User: What surface does this nanobody cover on its target, a trafficking protein particle complex subunit?

Target: MSLIGQGSNYYFVIVGKSDNPIFELEYTTKSTEKSSENRNLSQFIAHSSLDLIDESSFSANNSNMYLKVIDKFNEYYVTAFVCASSTVKFLLLHDANKIEDASLRAFFTDIYEIYCKFTLNTFYELHTPIRSSVFEKKALALAKKYLP

Starting nanobody: QVQLVESGGGLVQAGGSLRLSCAASGRTSSIGSVGWFRQAQGKEREFVATIGWKFGRTYYTNSVKGRFTISRDDATNTVYLQMNSLKPEDTAIYYCAASSRDDDDDDSTRDYKVYWGQGTQVTVSS

Predicted complex (target, then binder):
Amino acid sequence: MSLIGQGSNYYFVIVGKSDNPIFELEYTTKSTEKSSENRNLSQFIAHSSLDLIDESSFSANNSNMYLKVIDKFNEYYVTAFVCASSTVKFLLLHDANKIEDASLRAFFTDIYEIYCKFTLNTFYELHTPIRSSVFEKKALALAKKYLP
Amino acid sequence: QVQLVESGGGLVQAGGSLRLSCAASGRTSSIGSVGWFRQAQGKEREFVATIGWKFGRTYYTNSVKGRFTISRDDATNTVYLQMNSLKPEDTAIYYCAASSRDDDDDDSTRDYKVYWGQGTQVTVSS
């Protein structure tokens, strides 16, 4: 039995108040030829989970921003992190649920921190696309740090 | 166990309109979302639009926003894609997809499978 397995595919999105993508990041640790088919599903899966997150927000009155894995679509898992205001949502789609919960929590916590710092920029209008290569590089570094 | 059948494709002149239908049958009570994808000759299949089953949340890819409208008829379990102001670039095979709960488990993690229709051709002439 070989422990050398497939890499993982990740799709990360920050969604604004009008369900618009503010920031998107694709990250994979394996060959991209087969991942292109999964990428085409990512927008469908991510948006489907927003509907389900809103259902959860109506039924639960808690302050915990990290919602853990909330959905599974075929072999994809969706992990969510929602600001207390519920106007900005962070979603991570991953093709295997073999990531330690502590790593997922740390990833979202650190992403949220760089997002908050970015929003303090007086030139940035909230809920609009983030068009910063510095932000993208930081987000990718966090993905590499926490997502195996 | 959801079957999807697309219809409404055809040949239309640029600037024209078509309405695609995606009829769902089987375990339709378990559907979470329905979406449309398209694949032009020699290109990868791309996302077009989606509608959520519970709250009716819709989302569109940028190239169709303002021209395409996704909607559903609960009585017939049918999802529509109204395509207005069609352009030659919209020529593709259009596929319907549905997410549907695979089991009756009351798990905290909802387990969905994605089902596909067989596609319907849309051709927009210049």

Reply: It covers a helical face running from Asn40 to Glu55 and a neighbouring strand around Asp71 to Phe73, mixing hydrophobic and acidic side chains. Numbering is sequential along each chain, not by an antibody scheme. All structures and outcomes here are computed predictions, plausible but untested by experiment.

User: For the first trial, consider changing the binder's Asp111 to Thr. Does it raise, lower or preserve predicted binding?

Reply: It preserves it. Asp111, in CDR3, rests against the target's Lys72 without forming a salt bridge, and Thr only grazes that lysine. The acid seems to contribute little. The starting design remains the parent sequence, on which the next change is made.

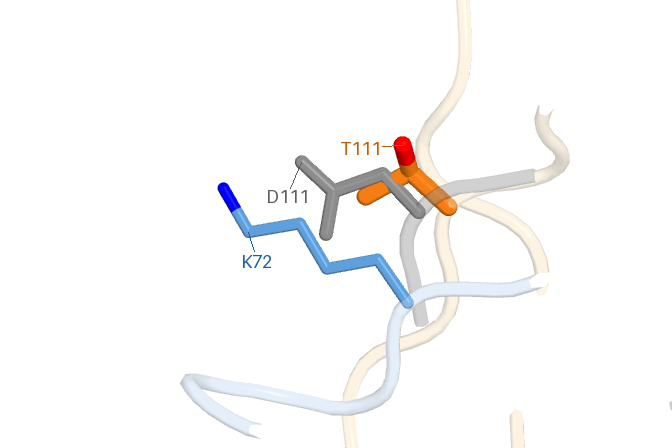
Asp111 to Thr beside target Lys72, with the old side chain gray, the new one orange and target residues blue. Here and below, any dashes link polar atoms that lie close in one sampled model; some don't hold up in repeat predictions, and the text doesn't count them.

User: Does a variant with Ala97 to Tyr and Arg110 to Asn gain or lose affinity against the parent sequence?

Reply: It is predicted to lose a great deal, and neither change is kept. In the parent's CDR3, Ala97 brushes the target's Phe44, while Arg110 lies against target Leu52, forms a salt bridge with Asp71 and pairs backbones with Lys72. The variant has no reliable modelled placement. Tyrosine may crowd Phe44, but this trial cannot separate the two changes.

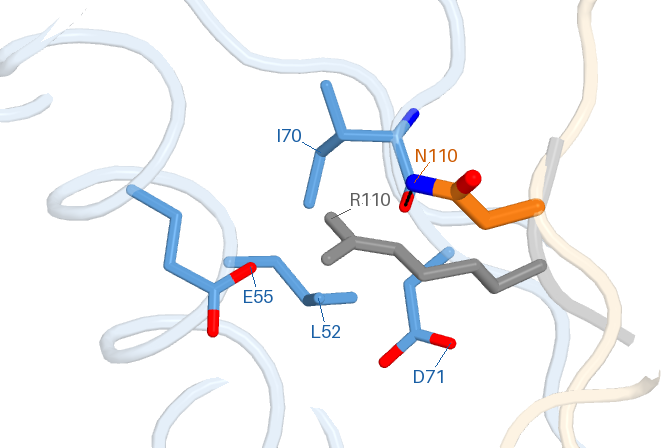
Arg110 to Asn, with target Leu52, Glu55, Ile70 and Asp71.

User: Is Arg57 to Phe, together with Val114 to Gln, predicted to be an improvement?

Reply: No, a large step backward, so both are dropped. Arg57, in CDR2, touches the target's His47, Leu50 and Asp51 and makes salt bridges with Asp19 and Asp54. Val114, in CDR3, meets target Asn74 and hydrogen-bonds to it through the backbone. The variant finds no convincing position on the target. Phenylalanine cannot replace those charge pairs, though the glutamine could also be responsible.

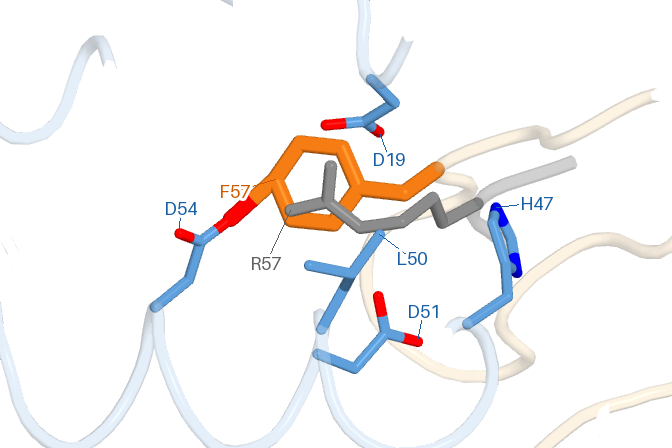
Arg57 to Phe, with target Asp19, His47, Leu50, Asp51 and Asp54.

User: Suppose someone swaps Arg110 to Glu. Would that be an upgrade?

Reply: No, the prediction is more of a wash, and Arg stays. The salt bridge to target Asp71 goes, and the binder's Phe55 leaves target Phe58. Yet Glu keeps the Leu52 contact and the backbone pairing with Lys72. Since even a reversed charge is tolerated, the backbone probably matters more here than the charge.

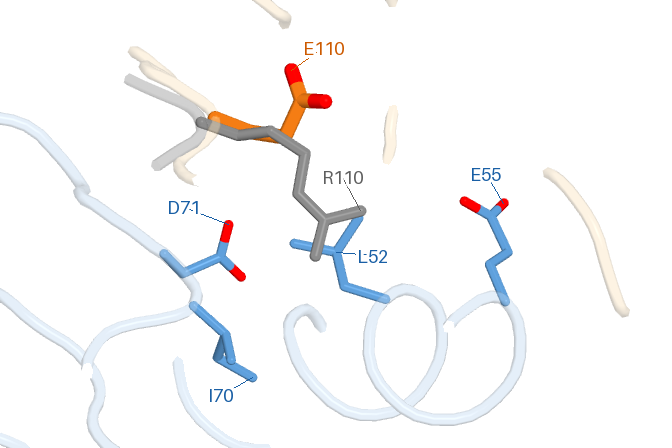
Arg110 to Glu, with target Leu52, Glu55, Ile70 and Asp71.

User: Consider Asp105 to Ser combined with Asp111 to Thr. Does predicted binding rise, fall or hold?

Reply: It holds, and the parent sequence is unchanged. Position 105 of CDR3 has no consistent contact with the target as either residue, and Thr111 sits against target Lys72 as Asp does. The binder's Phe55 again loses target Phe58, at no evident cost.

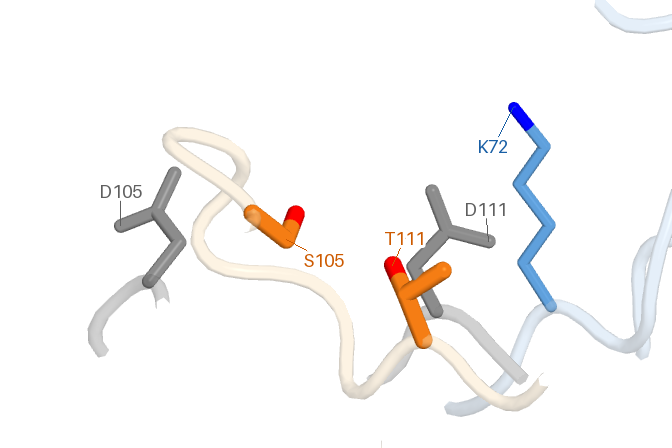
Asp111 to Thr and Asp105 to Ser, with target Lys72.

User: Explain whether Gly32 to Asn plus Thr109 to Val gains or loses affinity.

Reply: It gains predicted affinity, and this variant becomes the parent sequence. In CDR1, Gly32 makes no lasting contact, whereas Asn reaches the target's Leu52. In CDR3, Val109 keeps threonine's contact with target Asp71 and adds Val69, a natural partner for a methyl group that replaces a hydroxyl. The contact between binder Phe55 and target Phe58 is lost. Either change, or both, could account for the gain.

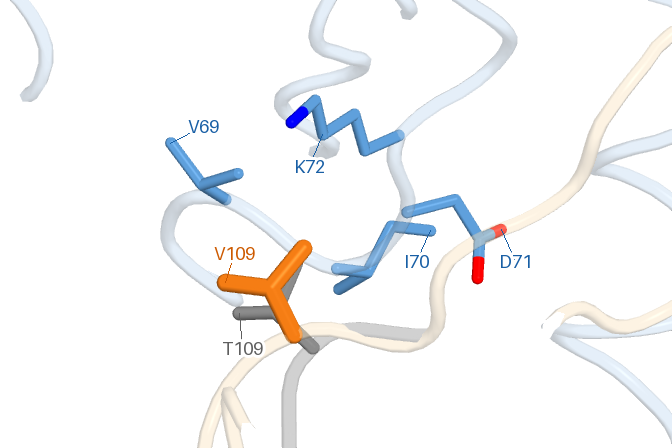
Thr109 to Val, with target Val69, Ile70, Asp71 and Lys72.

User: Would Asn32 to Met be expected to improve on that parent sequence?

Reply: No, it is predicted to be far worse, so Asn stays. Asn sits against target Leu52, while Met only skims Leu52 and Asp71. CDR2 gains backbone hydrogen bonds to target Asp51, but the binder's Phe37, Phe47 and Arg57 lose their respective contacts with Leu41, Gln43 and Asp19. The longer side chain may shift how the whole nanobody sits.

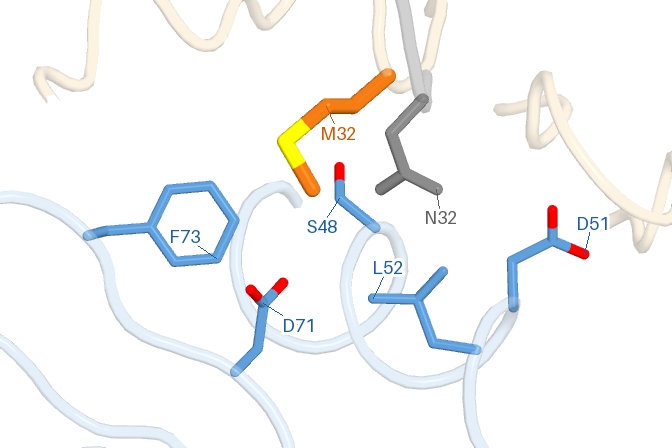
Asn32 to Met, with target Ser48, Asp51, Leu52, Asp71 and Phe73.

User: Suppose Val114 to His goes in alone. Is that an upgrade?

Reply: No, a large predicted downgrade, and it is discarded. Valine touches target Asn74 and makes a backbone hydrogen bond to it, but with histidine no dependable complex emerges. A polar ring probably fits poorly beside the target's hydrophobic Leu41 and Phe44. The earlier glutamine may have had a similar problem.

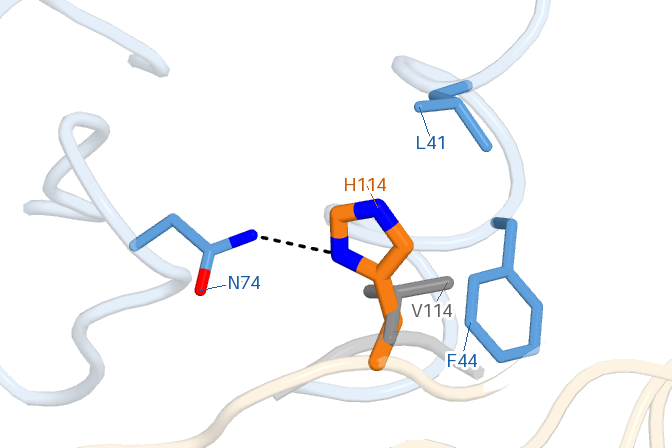
Val114 to His, with target Leu41, Phe44 and Asn74.

User: Consider Asp111 to Asn. What happens to predicted binding?

Reply: It is preserved, and the parent sequence keeps Asp. Both residues make only glancing contact with target Lys72. As with threonine, removing this charge makes little difference.

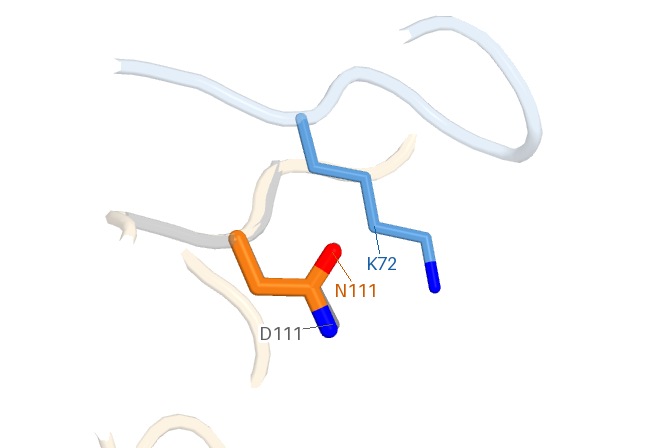
Asp111 to Asn, with target Lys72.

User: Does Thr58 to Ile gain or lose affinity?

Reply: Neither; predicted affinity is conserved, and the change is not adopted. This CDR2 position engages the target with neither side chain, so the added hydrophobic surface has no partner. The binder's Asn32 also slips off target Leu52 without an apparent penalty.

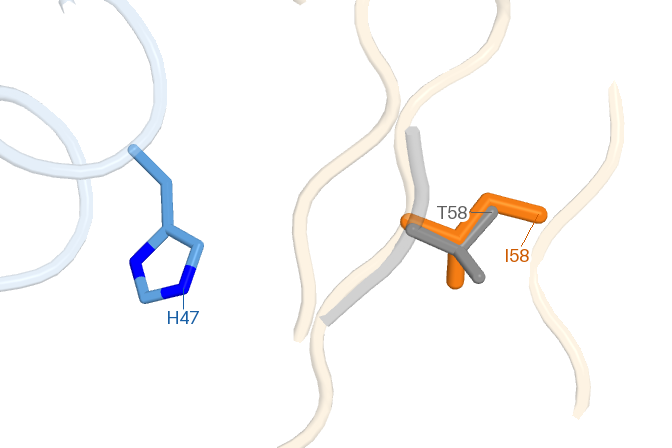
Thr58 to Ile, with target His47.

User: Is Val114 to Ile predicted to be an improvement?

Reply: Yes, an improvement, and it joins the parent sequence. Isoleucine keeps valine's contact and backbone hydrogen bond with target Asn74, and it also reaches Leu41, Phe44 and Ile45. Elsewhere, binder Arg110 gains a salt bridge to target Glu55. The extra carbon seems to fill a hydrophobic recess that valine falls short of and histidine suits poorly.

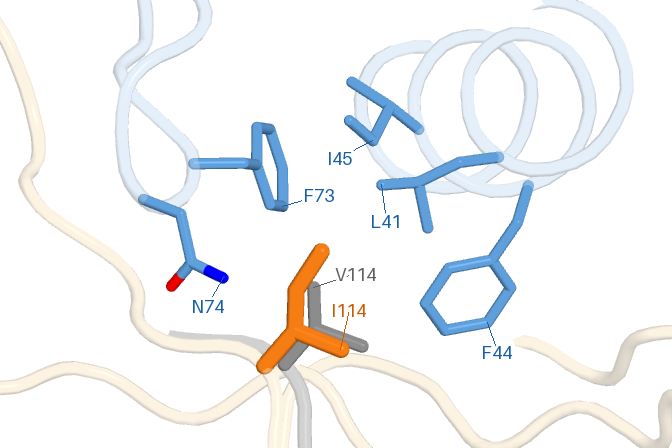
Val114 to Ile, with target Leu41, Phe44, Ile45, Phe73 and Asn74.

User: Suppose someone changes Ala97 to Ser. Would binding benefit?

Reply: No, it comes out about even in the prediction, so Ala stays. Serine meets target Phe44 more fully than alanine does, while the binder's framework Arg45 loses its backbone hydrogen bond to target Asn40. A second small residue is evidently tolerated here.

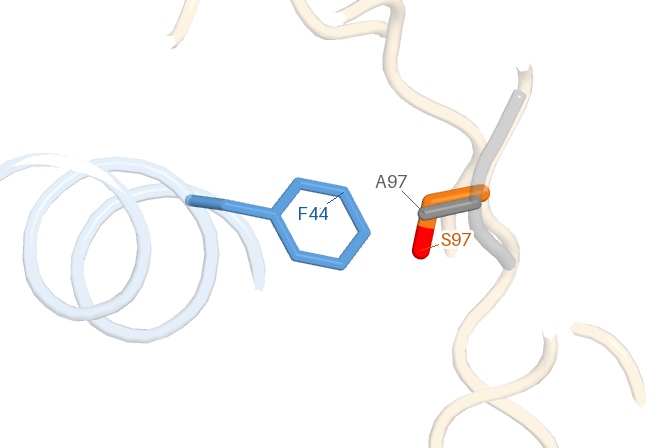
Ala97 to Ser, with target Phe44.

User: Consider Val109 to Lys along with Ile114 to Asp. Do they raise, lower or preserve predicted binding?

Reply: They lower it sharply, and neither is kept. Lys109 gives up valine's contacts with target Val69 and Asp71. Asp114 touches target Phe73 but loses Leu41, Phe44, Ile45 and Asn74, including the hydrogen bond. Other contacts rearrange: binder Tyr112 trades target Leu52 for Asp71, and binder Lys54 gains a backbone hydrogen bond to Asp51. Placing charges at hydrophobic contacts is the likely cause, though each change's share is unknown.

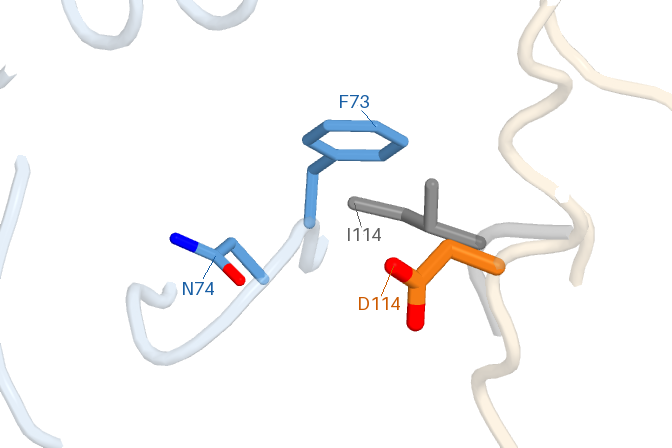
Ile114 to Asp, with target Phe73 and Asn74 and the old binder laid onto the new pose.

User: Explain whether Trp53 to Phe gains or loses affinity.

Reply: It gains affinity in the model and is carried forward. Trp53, in CDR2, hardly meets target Asp51. With Phe, binder residues 53, 54, 55 and 57 all gain backbone hydrogen bonds to that aspartate. In exchange, binder Lys54 loses its salt bridge to target Glu55, and Arg57 loses those to Asp51 and Asp54. The smaller ring may let the loop settle around Asp51. Similar bonds appear in the Met32 variant, however, so they do not guarantee a gain.

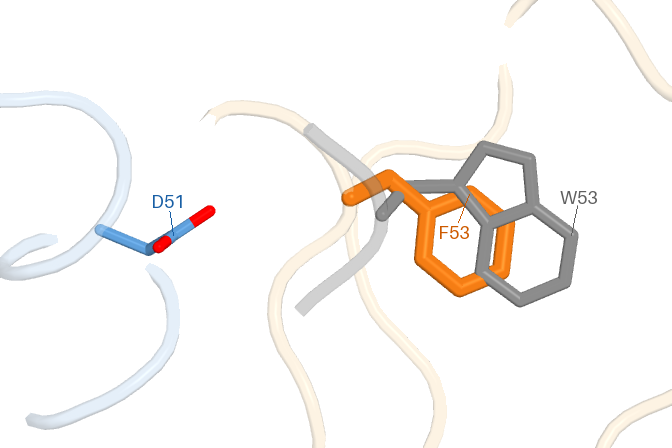
Trp53 to Phe, with target Asp51.

User: Is Ser108 to Asp predicted to improve on the parent sequence?

Reply: No, the two are roughly equal, and Ser stays. This CDR3 serine has no persistent target contact, and Asp only brushes the target's Val69 and Ile70, neither of which can pair with its charge.

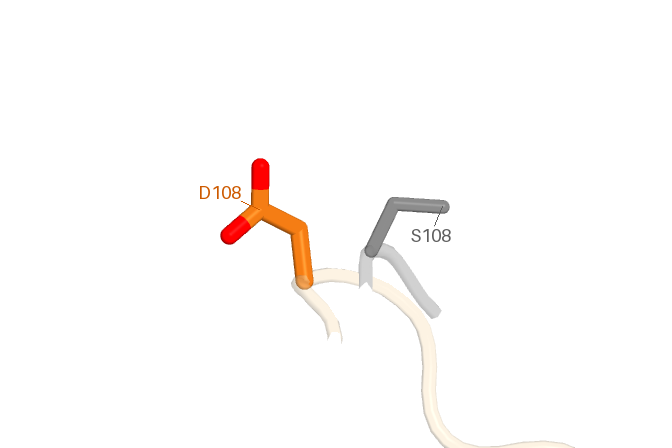
Ser108 to Asp, with no target residue near enough to be drawn.

User: Which design is best overall, and what does this target want from a binder?

Reply: The best carries Gly32 to Asn, Trp53 to Phe, Thr109 to Val and Val114 to Ile. It is predicted to bind far better than the start, with a confidently modelled interface.

Final nanobody: QVQLVESGGGLVQAGGSLRLSCAASGRTSSINSVGWFRQAQGKEREFVATIGFKFGRTYYTNSVKGRFTISRDDATNTVYLQMNSLKPEDTAIYYCAASSRDDDDDDSVRDYKIYWGQGTQVTVSS

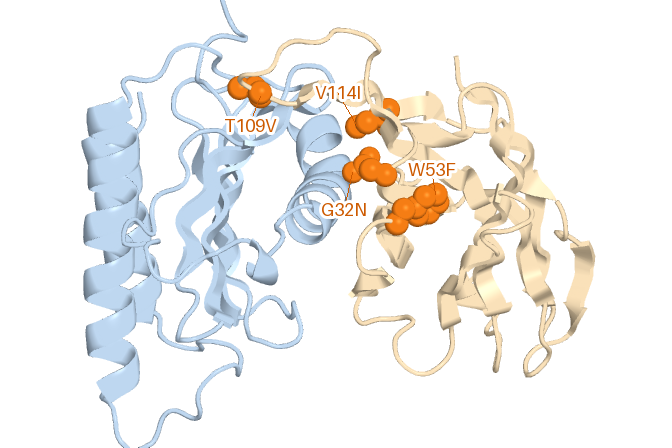
The whole final complex, with the target pale blue, the binder pale orange and side chains that differ from the start as orange spheres.

The predictions favor hydrophobic cover for the target's Leu41, Phe44 and Ile45, supplied by the binder's framework Phe37, Phe47 and Trp116 and by Ile114. Along the target's strand, they favor backbone pairing from binder Arg110 and Tyr112 to Lys72 and Asn74. Val109 beside target Val69 and Asn32 beside target Leu52 are supported as a pair. In CDR2, they favor Phe53 in a loop whose backbone bonds to target Asp51, with Arg57 paired to target Asp19, although that arginine is never changed alone.

The changes tried at binder positions 58, 105, 108 and 111 make little difference, as does reversing the charge at 110. The predictions argue against Met at 32 and polar or charged residues at 114. Tyr97, Phe57, Lys109 and Asn110 also warrant caution, but each appears only alongside another change.